Substitutions in a nanobody designed against Rotaria chaoptin

Target, chaoptin from an unclassified Rotaria (possibly a single domain): MNDPVTLSSDLPNLQVLNLANNKLQGNIFQPTLVYIRELYLRNNSLTSMDGIGKHKSLQRLDLDSNQISSIPLEIMKLSSTLKEITMNNNLLNHIPYQMTNMGSLESFSVGRNNFTSGEREYLIKLFSSSPVKLYFSN

Starting binder, a 113-residue nanobody: QVQLQESGGGLVQPGGSLRLSCAASGTGASLDDMGWYRQAPGKERELVASIDIDDEIYYAESVEGRFTISRDNVKNTLYLQMNSLKPEDTAMYYCRDFRGFSWGQGTQVTVSS

Backbone model:
């Protein structure tokens, strides 16, 4: 794991953090990032987003081109703040149906994942009555 | 077609308890991915609790610690135990089958001070 910026509890005023195109792995984010509003993690090797529910200031999350296979239900803790999440080019085969009820979420991109055609059709129907716009294309 | 019927609503004083039931019936009825919604007058329906096929449970922040969702797959019935009820919990409560795209008709819960 290589992270050129050490994440610590001493960064409470940082609101935009871009760590795209690094070698970040696993689940590396700590409570010290809870004030971040925009987090860009594209093109890393992340496998988990566990702990995301504590980042209640988060409005935009870019997780494109990682190795994440599931979205933890704690994502719902961000219902009143998260506006956009992109997870194109990951390993998702499912989306929590509860995300249709994320009140602030406007845009959710999940192109180039591992959905079956049947699951994709189900999700399109499920989100069609939701204000959340689900995108399967880049 | 899956049919859902809620029961157990009523009038209760603040601090009281109610247990809601949602009986699922019909061809292909299952309790795999289920939720409880509520709708107060003049408000949009909100998801208050859900339980999925793997028993992962969600609670809205406003009810966490006070409400408990559960299901009985033998009786094909979903439950919502509501404790420490508050006036803001007053609403029509609906169960939803996310896989079957079905809603119940609702049961009224009224918490009066």

Numbering is sequential along each chain, with no antibody scheme applied. The site is mostly helical. Target Y97 lies against binder D33, S50, D52 and F98 and hydrogen-bonds to the backbone of binder I51. Target Q98 and N101 form hydrogen bonds with binder S50 and Y37, respectively, and both touch binder L47. On one flank, binder CDR2 covers target L73 and M76; on the other, CDR3 meets target Y122, K125 and L126. Binder E61, in the framework, forms a salt bridge with target K56.

All structures and binding changes described here are computed predictions, not measurements. Each mutant is built on, and compared with, the best binder so far, called the reference.

The first mutant combines E56→Y in CDR2 with F101→W in CDR3. The glutamate rests on target L73, and the phenylalanine on target Y122, K125 and L126. The predicted effect is highly unfavorable for binding. No reliable bound arrangement emerges; either larger side chain may crowd its site.

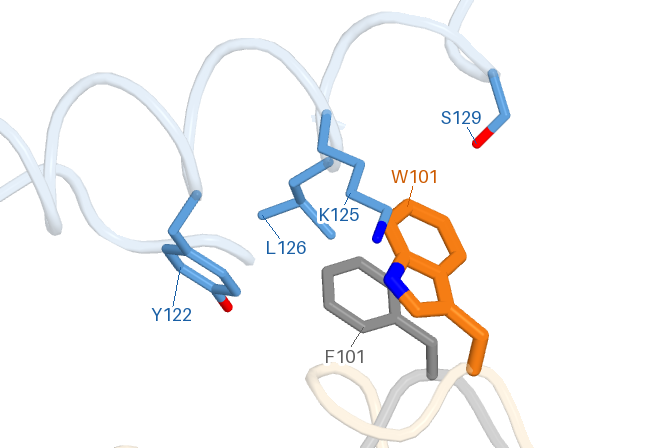
Binder F101→W beside target Y122, K125, L126 and S129, with the old side chain gray, the new one orange and target residues blue. Here and below, any dashes link polar atoms that lie close in one sampled model; only those that persist from model to model count as bonds in the text.

R96→K and R99→K replace CDR3 arginines that graze target L126 and Y122, respectively. The predicted affinity, set against the reference, comes out about even, and the starting design is retained. Binder K96 has no persistent contact, while K99 still grazes target Y122. Preserving the charge at such marginal contacts probably changes little.

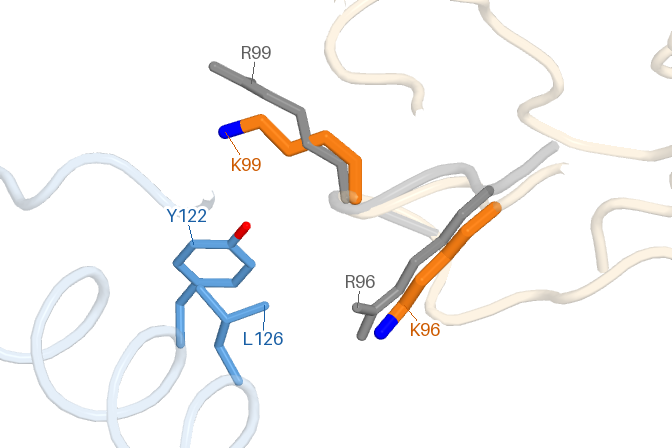
Binder R96→K and R99→K with target Y122 and L126.

D54→S in CDR2 and G100→R in CDR3 alter residues with no lasting target contact. The point to note is that the pair strengthens the modelled interaction, and this mutant becomes the reference. Neither new residue engages the target steadily, so contacts do not explain the gain. A more positive net charge or altered loop flexibility might contribute.

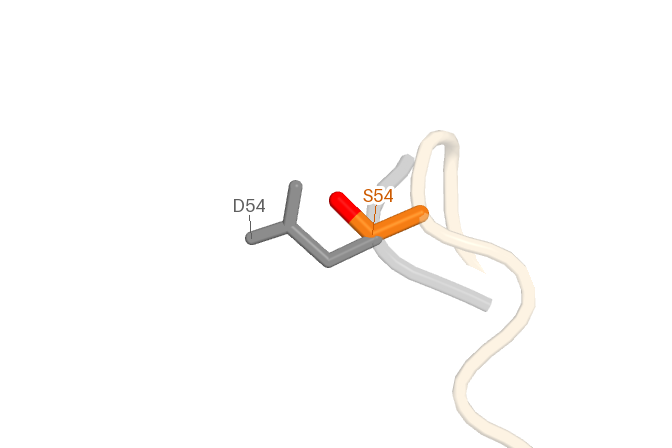
Binder D54→S, with no target residue near enough to draw.

I53→T in CDR2 is paired with R100→K in CDR3, again at positions without stable target contacts. Provided both are present, the binder's hold is predicted to tighten, and they are carried forward with S54 as the reference. The new residues still make no steady contact, but the backbone of binder M34 gains a hydrogen bond to target Y97, and binder F98 now reaches target L126. This suggests an indirect improvement in how the loops sit, attributable to neither substitution alone.

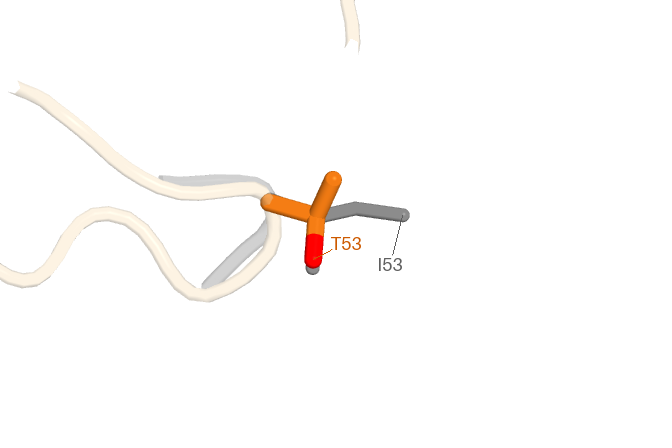
Binder I53→T, with no target residue within drawing range.

D32→Y and D33→N remove adjacent negative charges from CDR1, where only D33 has a steady partner, target Y97. The prediction is that they render the binder far less potent at binding than the reference. The mutant cannot be placed reliably on the target. The lost charges or the added ring may disturb the loop.

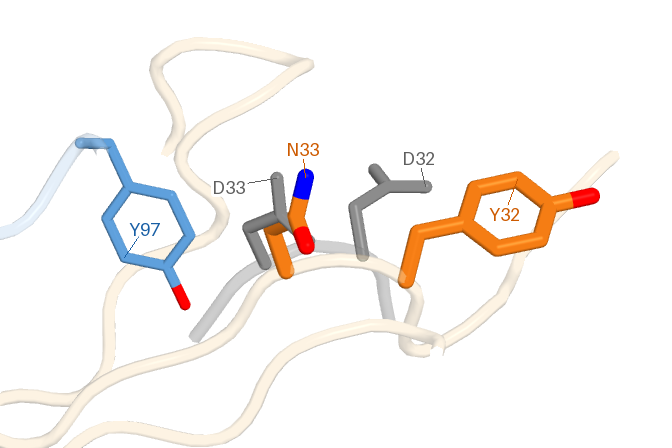
Binder D32→Y and D33→N with target Y97.

The next mutant carries S50→M in CDR2 and R96→W in CDR3. The serine sits against target Y97 and Q98, hydrogen-bonding to the latter, while the arginine brushes target L126 and S129. The computed effect on binding is strongly unfavorable, and no dependable complex is obtained. Methionine adds bulk and lacks the serine hydroxyl, a plausible cause, although the tryptophan may also matter.

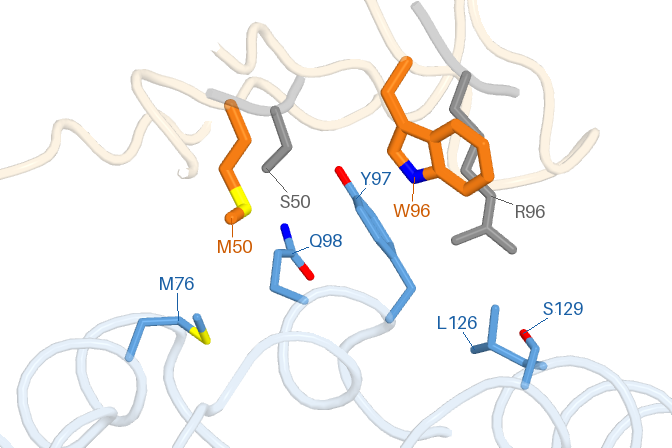
Binder S50→M and R96→W with target M76, Y97, Q98, L126 and S129.

S50→D and R96→N put polar residues at the same positions, replacing the serine bonded to target Q98 and the arginine near target L126. Against the reference, the predicted affinity comes out far behind. The binding geometry is uncertain, but confining a carboxylate against target Y97 and Q98 could be costly, because charged groups resist losing their water.

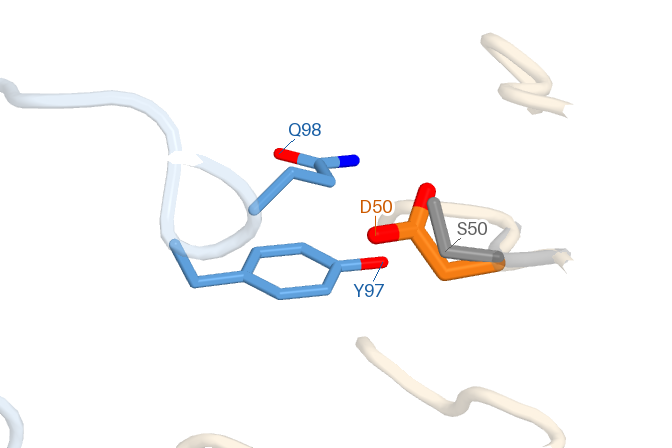
Binder S50→D, laid onto the reference pose, with target Y97 and Q98.

D33→E lengthens the CDR1 acid touching target Y97, and F101→R replaces the CDR3 ring lying on target Y122, K125 and L126. The main finding is that the pair greatly weakens the predicted interaction. Binder E33 still touches target Y97 and adds a hydrogen bond to target Y122, but binder R101 retains only target K125, a like charge. Binder M34 and F98 lose their backbone hydrogen bonds, and F98 leaves target L126. Repulsion and lost nonpolar packing probably outweigh the new bond.

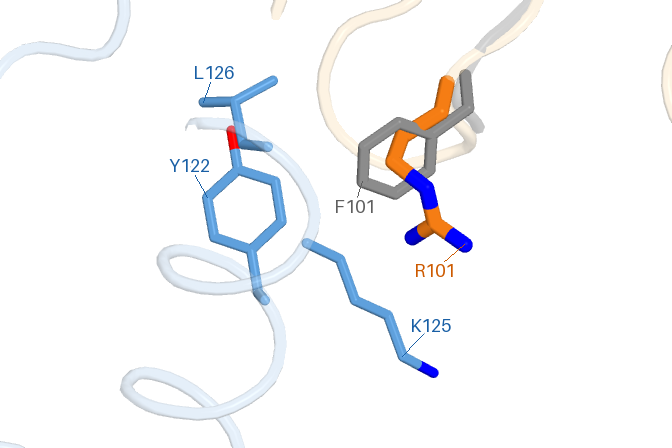
Binder F101→R with target Y122, K125 and L126.

D33→E is next combined with R99→P. In the reference, the aspartate touches target Y97, and the CDR3 arginine lies along target Y122 and forms a salt bridge with target E119. With both substitutions present, the binder's hold is expected to loosen sharply. No trustworthy pose results. Proline cannot form the salt bridge and may also distort the loop.

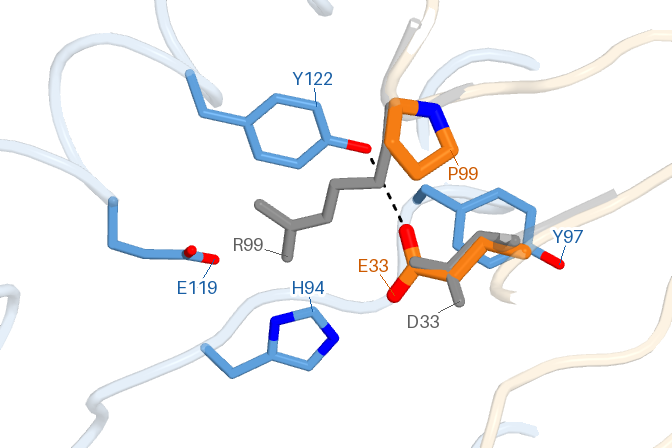
Binder D33→E and R99→P with target H94, Y97, E119 and Y122.

D33→N and F98→Y change two neighbors of target Y97; the phenylalanine also touches target L126 and bonds through its backbone to target Y122. They are predicted to leave the binder much less potent at binding than the reference. These contacts all persist, so they do not account for the loss. The missing charge or a poorly accommodated tyrosine hydroxyl may be responsible.

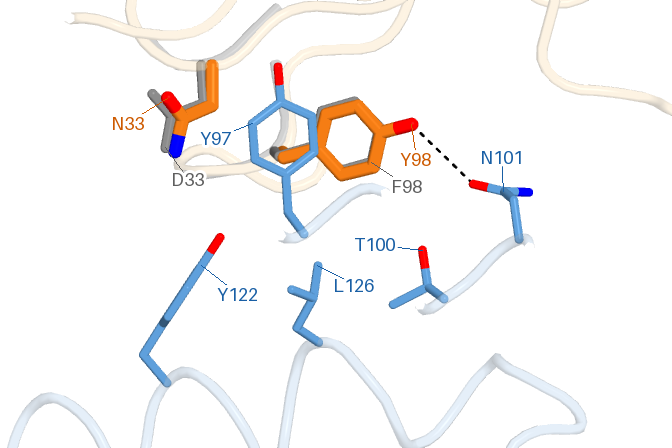
Binder D33→N and F98→Y with target Y97, T100, N101, Y122 and L126.

D33→V and S50→I substitute branched, nonpolar residues for the aspartate on target Y97 and the serine on target Y97 and Q98. The modelled effect is very unfavorable for binding, with no well-defined complex. Although target Y97 is aromatic, its surroundings may require small polar groups, and isoleucine cannot reproduce the serine's hydrogen bond.

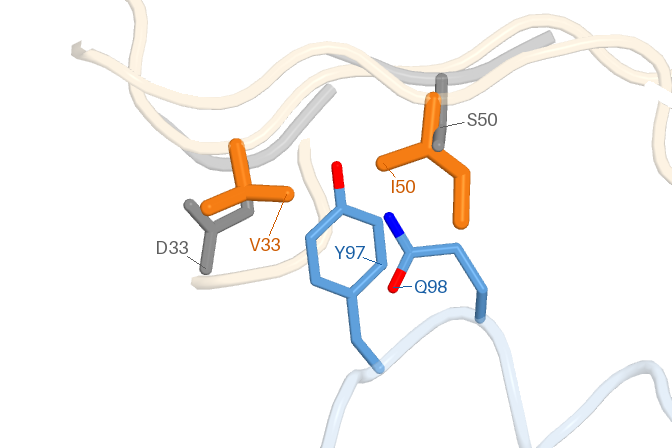
Binder D33→V and S50→I, laid onto the reference pose, with target Y97 and Q98.

F98→W enlarges the CDR3 ring contacting target Y97 and L126, while R99→E reverses the charge paired with target E119. The computed affinity falls far behind that of the reference. The new contacts cannot be assigned with confidence. Glutamate would probably repel target E119, and tryptophan may not fit the space phenylalanine occupies.

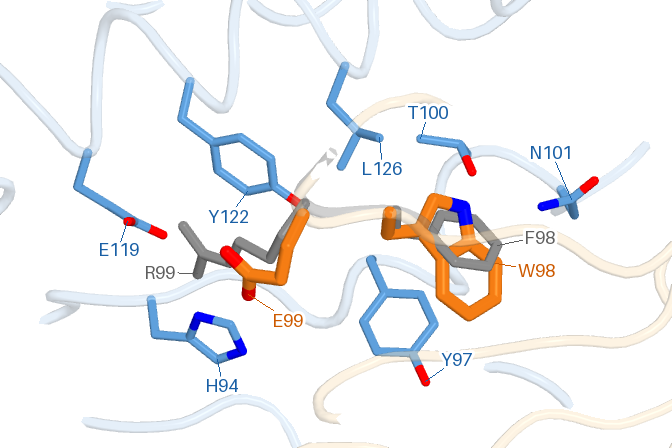
Binder F98→W and R99→E, laid onto the reference pose, with target residues including Y97, E119, Y122 and L126.

S50→G and I51→V shorten consecutive CDR2 residues, the first bonded to target Q98 and the second, through its backbone, to target Y97. The result of note is a much weaker predicted interaction, without a credible bound pose. Glycine removes the hydroxyl and frees the backbone, so small size alone may not suffice at binder position 50, though the valine could share the blame.

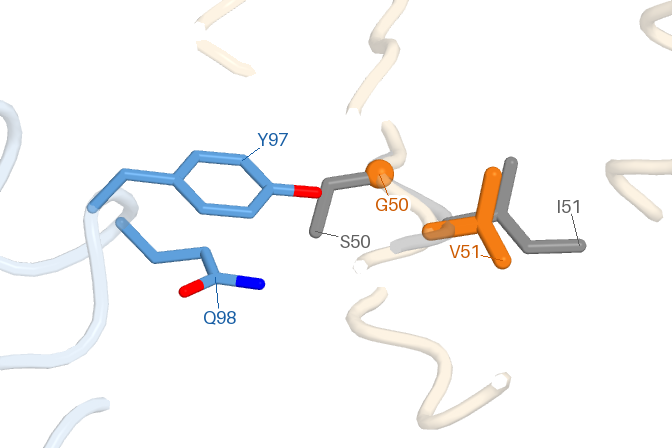
Binder S50→G and I51→V, laid onto the reference pose, with target Y97 and Q98.

D33→M replaces the acid on target Y97, and F101→Y adds a hydroxyl to the ring on target Y122, K125 and L126. When both are present, the modelled hold loosens greatly. The new residues keep those partners, but binder M34 loses its bond to target Y97, binder F98 its contact with target L126, and binder R99 its salt bridge to target E119. The substitutions may be accommodated by shifting their neighbors.

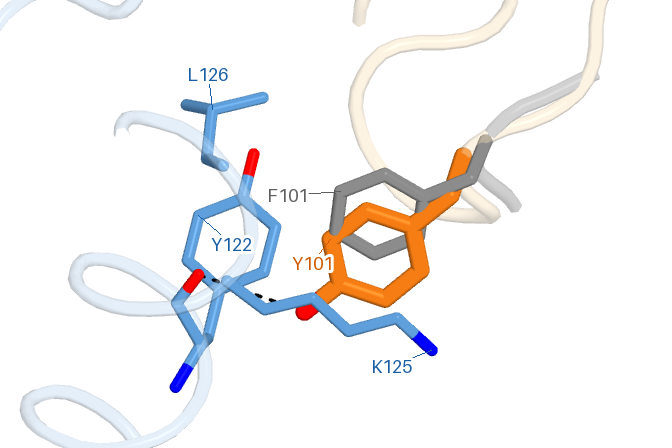
Binder F101→Y with target Y122, K125 and L126.

I51→Y and I57→Y introduce rings into CDR2, where the I51 backbone bonds to target Y97 and I57 skims target L73. Relative to the reference, they are expected to make the binder far less potent at binding. Both contacts survive, but binder S50 withdraws from target Y97 and binder F98 from target L126. The added bulk may reshape the binding face without contributing contacts of its own.

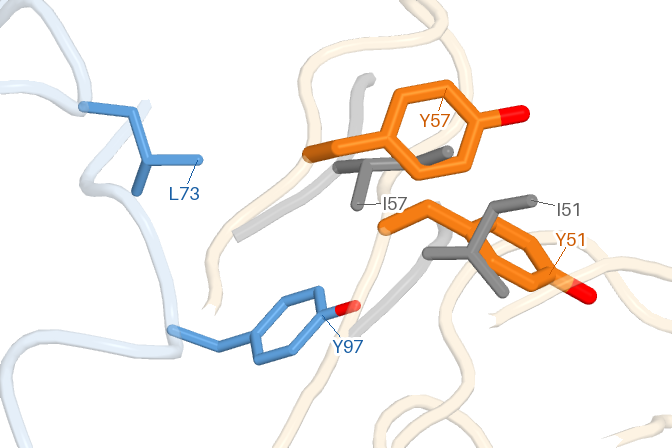
Binder I51→Y and I57→Y with target L73 and Y97.

F98→Y and R99→L alter the CDR3 ring against target Y97 and L126 and the arginine engaging target E119 and Y122. The predicted effect on binding is severely unfavorable, and the binder's placement is unresolved. Leucine cannot pair with target E119, and tyrosine at binder position 98 again accompanies a large loss, so either could contribute.

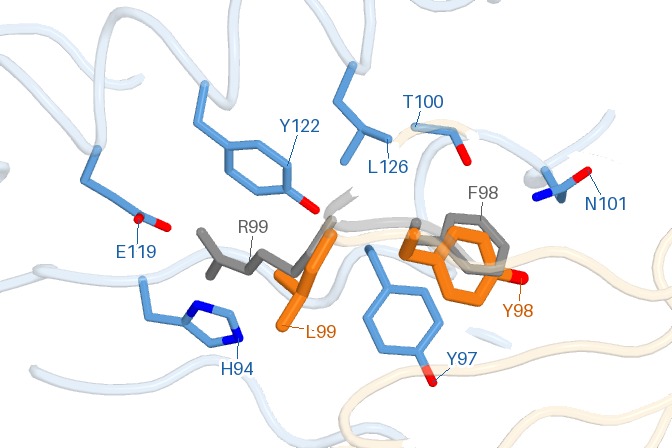
Binder F98→Y and R99→L, laid onto the reference pose, with target residues including Y97, E119, Y122 and L126.

The best design overall is the fourth mutant, which differs from the start by I53→T, D54→S and G100→K. Its interface is modelled with confidence, and its predicted binding is far better than that of the starting design.

Final binder: QVQLQESGGGLVQPGGSLRLSCAASGTGASLDDMGWYRQAPGKERELVASIDTSDEIYYAESVEGRFTISRDNVKNTLYLQMNSLKPEDTAMYYCRDFRKFSWGQGTQVTVSS

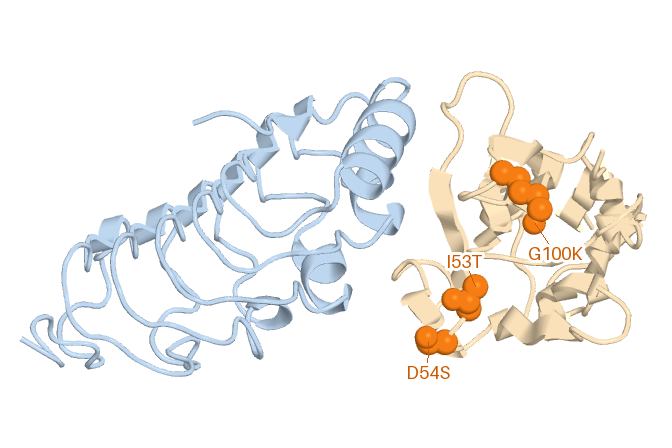
The whole final complex, with the target pale blue, the binder pale orange and the side chains that differ from the start as orange spheres.

The predictions favor a binder that surrounds target Y97 and extends CDR3 along the helix bearing target E119, Y122, K125 and L126. Because substitutions come in pairs, preferences at single positions are inferences. Near target Y97 and Q98, the favored binder residues are aspartate at 33, a small hydrogen-bonding serine at 50 and isoleucine at 51, with backbone bonds from M34 and I51. In CDR3, they are phenylalanines at 98 and 101 and a positive side chain, here arginine, at 99. Binder Y37, L47, D52, Y58 and E61 also carry the interface, but alternatives are untested.

The predictions disfavor bulk, charge or glycine at binder position 50, even conservative replacements of binder D33, larger or hydroxylated rings at binder positions 98 and 101, and like charges facing target E119 or K125. The predicted gains come from leaving the contacting residues intact while changing binder positions just outside the interface, with small polar residues at 53 and 54 and a basic one at 100.